Side-chain replacements in a minibinder against a NifU family protein

The target is the SUF system NifU family Fe-S cluster assembly protein.

Target sequence: MNAEYFMKHSGEIETGLSEEDNIYKENILDHYKNPHNKGEIKHNSSIRELNPTCGDEITVFLEIKDSKVKDASFTGHGCAISQAGISMLTDKIKGMNINDVKKIKNEDIYKMLGIKITVPRIRCALLSLKAVNSAVKNYEIRNN

Starting minibinder, 67 residues: NFEEFIEARRRFFKKYAGVDDEEFDEILRVFLKLLASEEYSDVSTPKEMFDLFFDIFLFFLDRKRNQ

A model of the two together, with the target as the first chain:
Amino acid sequence: MNAEYFMKHSGEIETGLSEEDNIYKENILDHYKNPHNKGEIKHNSSIRELNPTCGDEITVFLEIKDSKVKDASFTGHGCAISQAGISMLTDKIKGMNINDVKKIKNEDIYKMLGIKITVPRIRCALLSLKAVNSAVKNYEIRNN
Amino acid sequence: NFEEFIEARRRFFKKYAGVDDEEFDEILRVFLKLLASEEYSDVSTPKEMFDLFFDIFLFFLDRKRNQ
């Protein structure tokens, strides 16, 4: 659709938005500006992951006890999608059994973010999951 | 209507991202240019348009932070 079409039908476009469309974008911005779980914590696993496409960097710190994520945090820098993603994901995995953490799929990250992830942003969106999975794997290697 | 859609987006980004009117107008110009292009000819619903607008905003945000 082009701008001429859009200008002709502008009244119709307004009515197609839901509260949900706003809430997901609000949540991304909130987690970006006020990240949850940012900073190093006491941990028994840590992994640094890089997105080579844009240079985004996340280090995840996990405190795993009795096969559950007792605490999770991160440091690093990057685009709003990668930073909001790890902020949300560290909230999500606290209290989870590590076997359940490993079941988190790419689609779950897309749902968590709640916006359409375009092809150029896929690596940014999934950097959080990659870092968490690597940190769980790192823990398992050290403790087996 | 479209004017209401755009003004709702202006309020959204001002409230949740601190985007002033000058920054918003810059993002809006890019949005309109992209909507006029063949590459984005399949963007048709308000949700798709908001997602595109948000993606453009994220591009500007990333540029600003990489200064």

All structures and binding outcomes described here are computed predictions, not measurements.

The first variant of the starting design has glutamine in place of Asn1 and arginine in place of Phe50, and computed binding goes down sharply. Asn1 has no lasting contact with the target, whereas Phe50, in binder helix 3, rests against target Leu17, Asn22 and Lys25. The variant cannot be placed reliably on the target. A positive charge beside Lys25 is a plausible cause, although the two replacements are not separated.

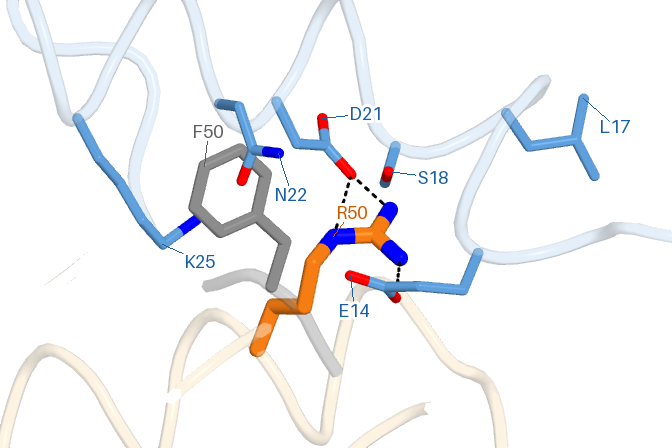
Arginine (orange) in place of Phe50 (gray), with target residues in blue, including Leu17, Asn22 and Lys25. Dashes in these pictures mark polar contacts in a single prediction; some don't hold up in repeat predictions, and the text doesn't count them.

With tryptophan in place of Asp42 and lysine in place of Leu61, the binder is predicted to bind far worse than its parent, the best design so far. Asp42 is a loop residue with no regular target partner, but Leu61, in helix 3, lies against target Tyr32. No dependable complex emerges, perhaps because lysine is a poor substitute for a compact nonpolar group against that ring.

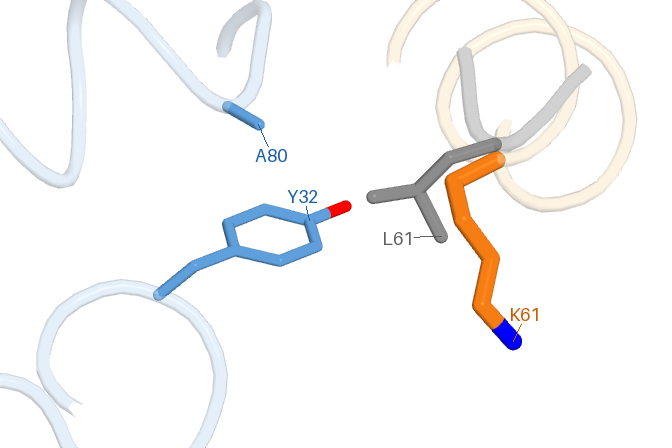
Lysine in place of Leu61, with target Tyr32 and Ala80.

Isoleucine in place of Leu35, with valine in place of Leu61, makes the modelled interaction weaker. Leu35, in helix 2, does not steadily touch the target. Valine keeps position 61 nonpolar but may be too short to reach target Tyr32, an inference that the variant's uncertain placement leaves open.

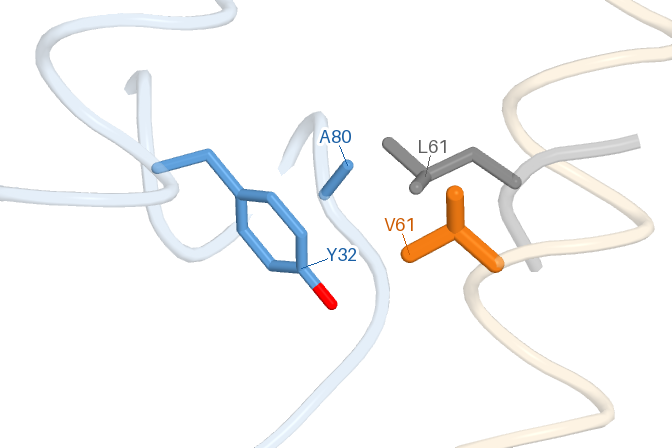
Valine in place of Leu61, with target Tyr32 and Ala80.

When isoleucine stands in place of Phe12 and methionine in place of Phe54, predicted affinity decreases greatly. In the parent, Phe12 of helix 1 covers target Asn22, Lys25, Glu26 and Leu29, while Phe54 of helix 3 meets target Lys25, Ile28, Leu29 and Ile115. The variant has no well-defined binding mode. Flexible methionine may fill the largely nonpolar site less well than a ring, but either replacement could contribute.

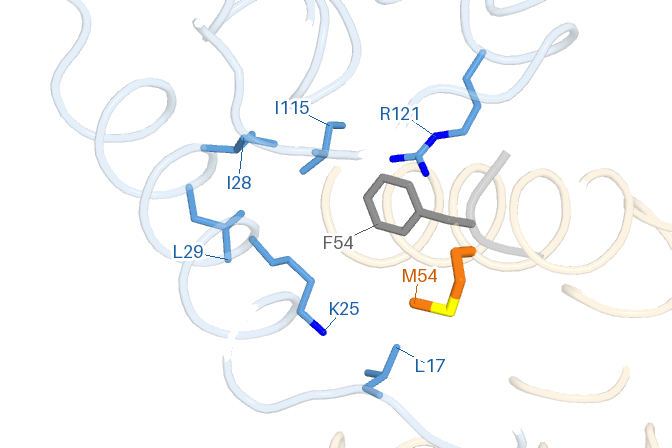
Methionine in place of Phe54, with target Lys25, Ile28, Leu29 and Ile115.

A variant with glutamine in place of Phe5 and phenylalanine in place of Leu35 is predicted to bind far worse. Phe5, in helix 1, normally leans on target Leu17, and a polar amide would probably cover that leucine poorly. The bulkier residue at 35 might also disturb the binder's own packing, and the modelled complex is too uncertain to distinguish these effects.

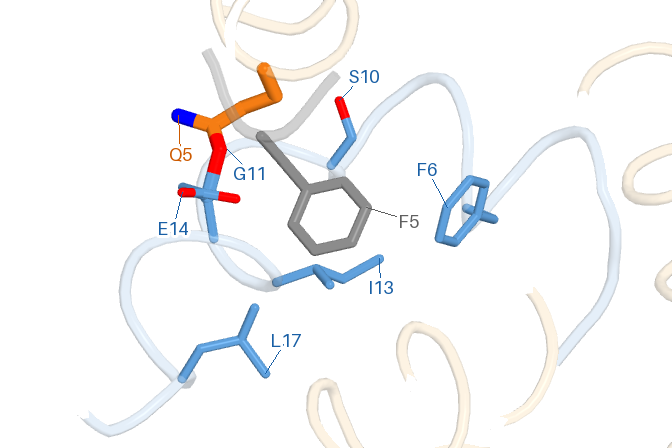
Glutamine in place of Phe5, with target Ile13, Glu14 and Leu17.

With glutamine in place of Lys47 and asparagine in place of Arg65, both in helix 3, the modelled interaction gets much weaker. Lys47 lies against target Asp21 and forms a salt bridge with it, while Arg65 only grazes target Tyr32. The variant finds no convincing position, and loss of the charge pair is one reasonable explanation.

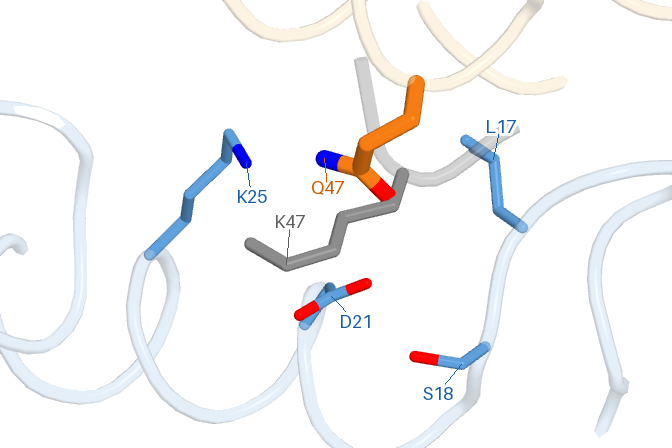
Glutamine in place of Lys47, with target Leu17, Ser18, Asp21 and Lys25.

Glycine in place of Arg9, together with phenylalanine in place of Lys47, sends computed binding steeply down. The bound arrangement is unresolved, but phenylalanine cannot pair with the charge of target Asp21. Arg9 only brushes target Leu17 and Asn22, though glycine there could also loosen helix 1. The starting design remains the parent.

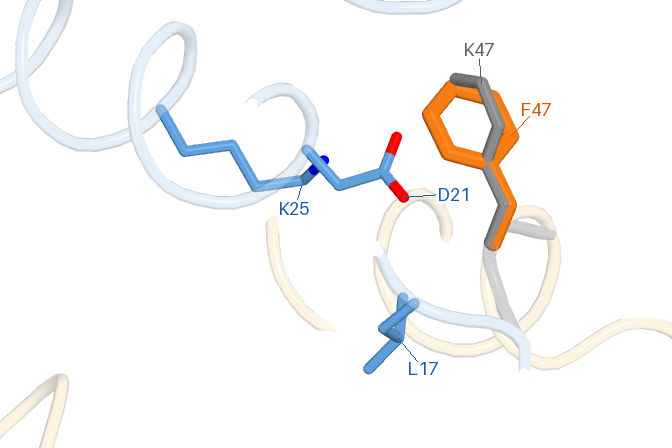
Phenylalanine in place of Lys47, overlaid on the parent's pose, with target Leu17, Asp21 and Lys25.

With tryptophan in place of Phe50 as the sole replacement, predicted affinity increases. The larger ring keeps the packing against target Leu17 and Lys25, and the contact with Asn22 becomes a hydrogen bond. Tryptophan offers both a broad nonpolar face and an NH donor, which appears to suit a site where a leucine and an amide lie together. This variant becomes the parent.

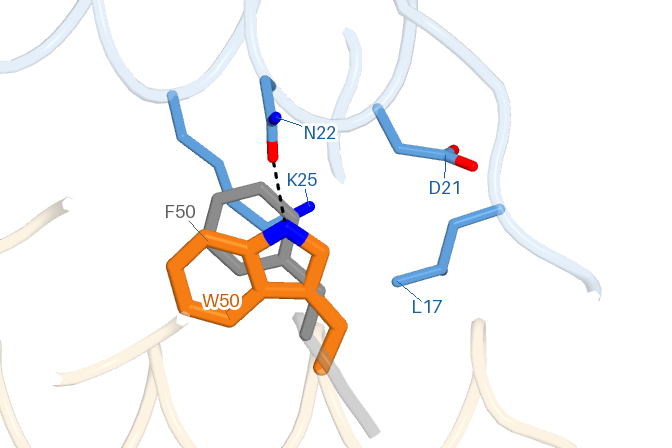
Tryptophan in place of Phe50, with target Leu17, Asp21, Asn22 and Lys25.

Glutamate in place of Phe12 makes the modelled interaction far weaker. The ring that lay across target Asn22, Lys25, Glu26 and Leu29 is gone, and no trustworthy pose remains. A carboxylate is probably costly to bury beside Leu29 and repelled by Glu26, despite the nearby lysine.

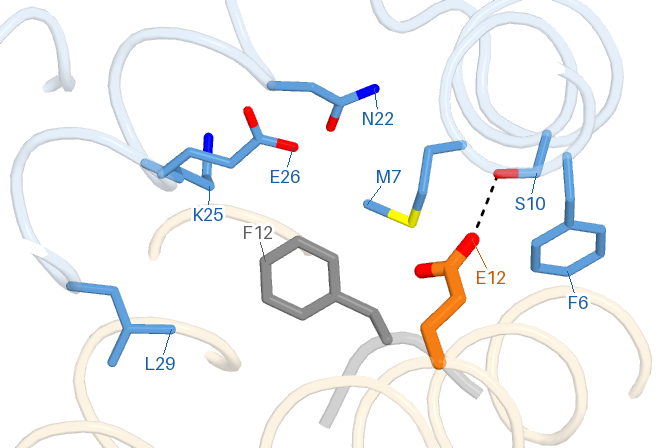
Glutamate in place of Phe12, with target Asn22, Lys25, Glu26 and Leu29.

The next variant has glycine in place of Asn1 and aspartate in place of Phe59, and computed binding goes up greatly. Whereas Asn1 had no steady partner, Gly1 makes a backbone-to-backbone hydrogen bond with target Glu14. In helix 3, Phe59 scarcely reached target Arg121, but Asp59 forms a salt bridge with it, adding to the negative charge that binder Asp55 and Asp62 present there. Elsewhere, binder Arg9 shifts its salt bridge from target Glu14 to Glu12, and binder Glu4 comes close to the like charge of Glu14. Either replacement may underlie the gain, and both are carried forward.

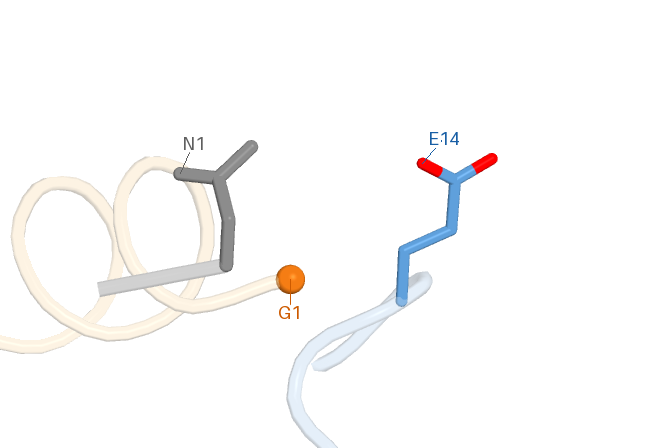
Glycine in place of Asn1, with target Glu14.

With isoleucine in place of Phe12 and leucine in place of Phe57, the binder is predicted to bind better. Ile12 retains only the contact with target Asn22, while Leu57, in helix 3, rests on target Leu29 as the ring did. Binder Ala17 now also meets Leu29, and binder Tyr16 loses its hydrogen bond to target Glu26. Binder Lys47 recovers its packing and salt bridge with target Asp21, seen at the start but absent in the parent. The smaller side chains may let the helices settle differently, and both pass into the new parent. Since isoleucine is acceptable here, its earlier pairing with Met54 more likely suffered from the methionine, though the backgrounds differ.

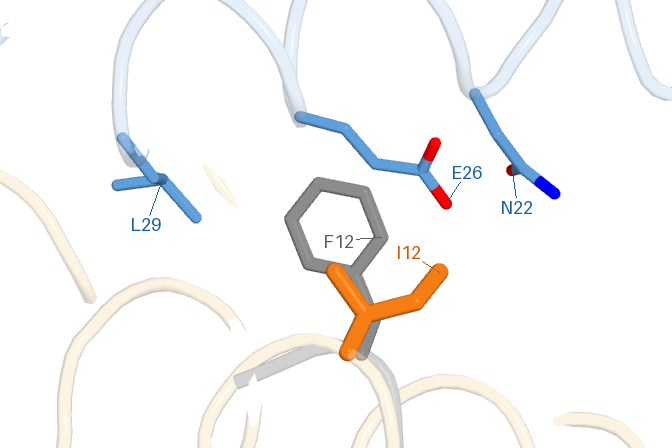
Isoleucine in place of Phe12, with the old binder overlaid on the new pose and target Asn22, Glu26 and Leu29 drawn.

When lysine stands in place of Trp50, predicted affinity decreases sharply. In the parent, the tryptophan contacts target Leu17, Asp21 and Lys25 and hydrogen-bonds to Asn22 and the backbone of Asp21. The variant has no reliable bound geometry. As with arginine earlier, the likely trouble is an aromatic face exchanged for a positive charge near Lys25, and here the replacement is tested alone.

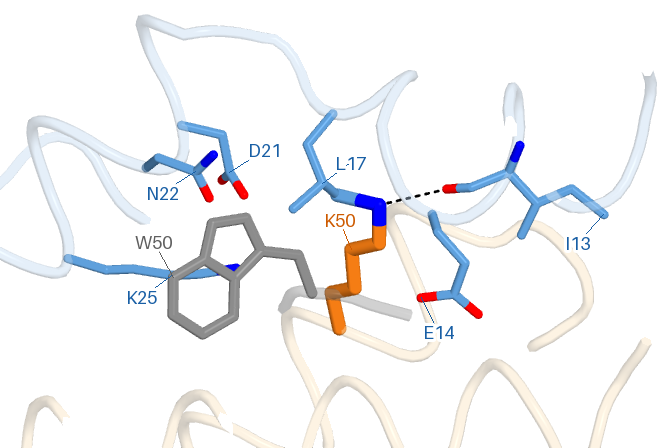
Lysine in place of Trp50, with target Leu17, Asp21, Asn22 and Lys25.

Aspartate in place of both Ser41 and Leu57 leaves the modelled interaction much weaker. Ser41 sits in a loop without persistent target contact, whereas Leu57 helps cover target Leu29. The variant's placement is doubtful, but position 57 accommodates phenylalanine or leucine, which suggests that a charge against this nonpolar patch is the greater liability.

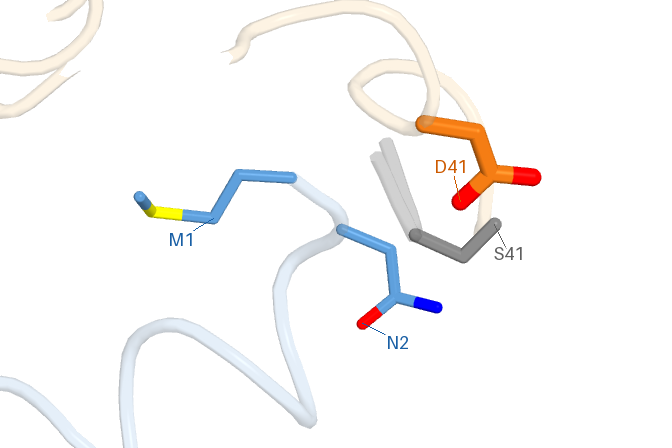
Aspartate in place of Ser41, with target Met1 and Asn2.

A variant with arginine in place of Ile12 and asparagine in place of Phe54 is predicted to bind far worse. It gives up the nonpolar groups that met target Asn22 and the patch of Lys25, Ile28, Leu29 and Ile115, and it adopts no clear pose. Small, polar asparagine seems ill matched to that patch, while arginine may be repelled by Lys25.

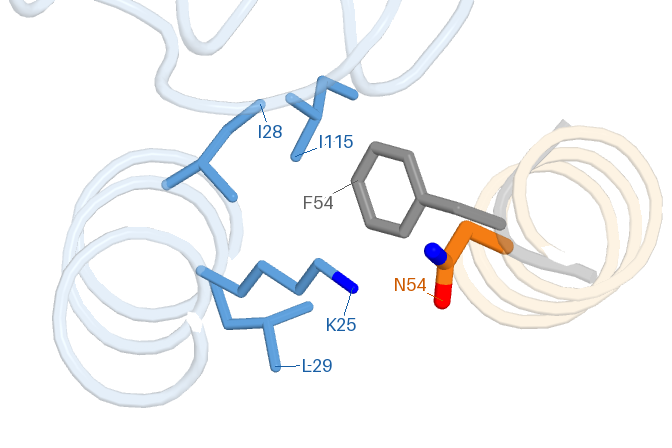
Asparagine in place of Phe54, with target Lys25, Ile28, Leu29 and Ile115.

Tyrosine in place of Pro46 leaves computed binding about the same. The proline, in helix 3, touches target Gly16 and Leu17, and the tyrosine touches Thr15 and Leu17. Binder Gly1 gains a backbone hydrogen bond to target Glu14, and binder Glu4 meets target Glu12 and hydrogen-bonds to its backbone. The contacts do not explain why these additions bring no benefit. The parent is retained.

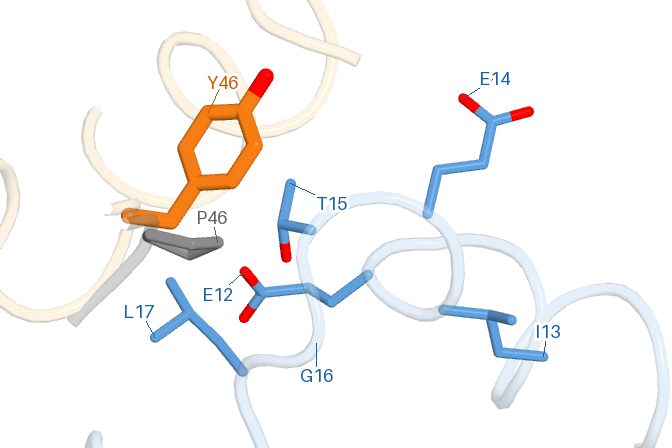
Tyrosine in place of Pro46, with target Thr15, Gly16 and Leu17.

With alanine in place of Ser41 and lysine in place of Met49, predicted affinity is essentially unchanged. Neither the loop position nor position 49 in helix 3 engages the target consistently, before or after, which probably explains the tolerance. Neither replacement is kept.

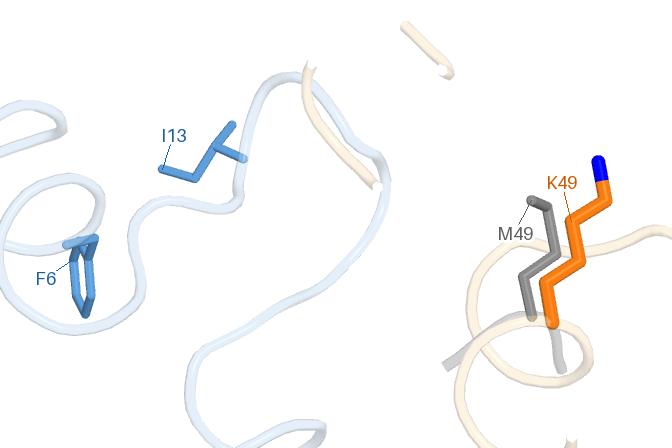
Lysine in place of Met49, with target Phe6 and Ile13.

The best design overall carries Gly1, Ile12, Trp50, Leu57 and Asp59, and is predicted to bind far better than the start.

Its sequence: GFEEFIEARRRIFKKYAGVDDEEFDEILRVFLKLLASEEYSDVSTPKEMWDLFFDILLDFLDRKRNQ

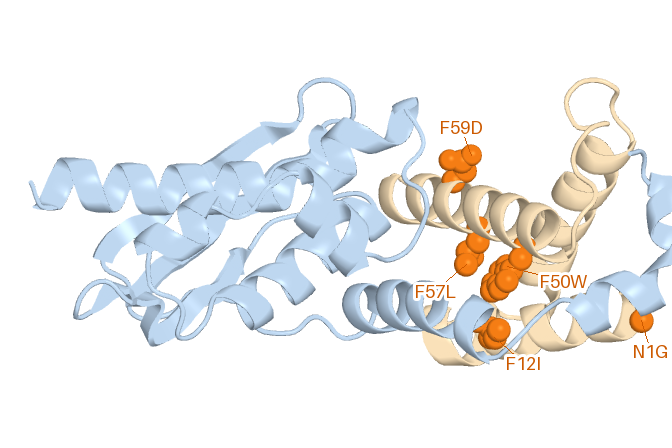
The whole final complex, with the target pale blue, the binder pale orange and side chains that differ from the start as orange spheres.

The predictions favor a binder whose helix 3 carries most of the interface. The clearest preference is for tryptophan at 50, covering target Leu17 and Lys25 while hydrogen-bonding to Asn22. Further along, they favor phenylalanine at 54 against target Ile28, Leu29 and Ile115, a nonpolar residue at 57 against Leu29, and leucine at 61 against Tyr32. Binder Leu58, never varied, contacts target Ile81 and Arg121. Helix 1 adds nonpolar support through Phe5, Tyr16, Ala17 and position 12, which need not be aromatic.

Around this core, the favored design matches charges: binder Lys47 with target Asp21, binder Asp51 with target Lys25, binder Arg65 with target Asp56, and binder Asp55, Asp59 and Asp62 with target Arg121. Single replacements argue against lysine at 50 and glutamate at 12. Paired replacements argue, less firmly, against polar residues at 5 and 57, losing the ring at 54, removing the positive charge at 47, and shortening or charging the side chain at 61.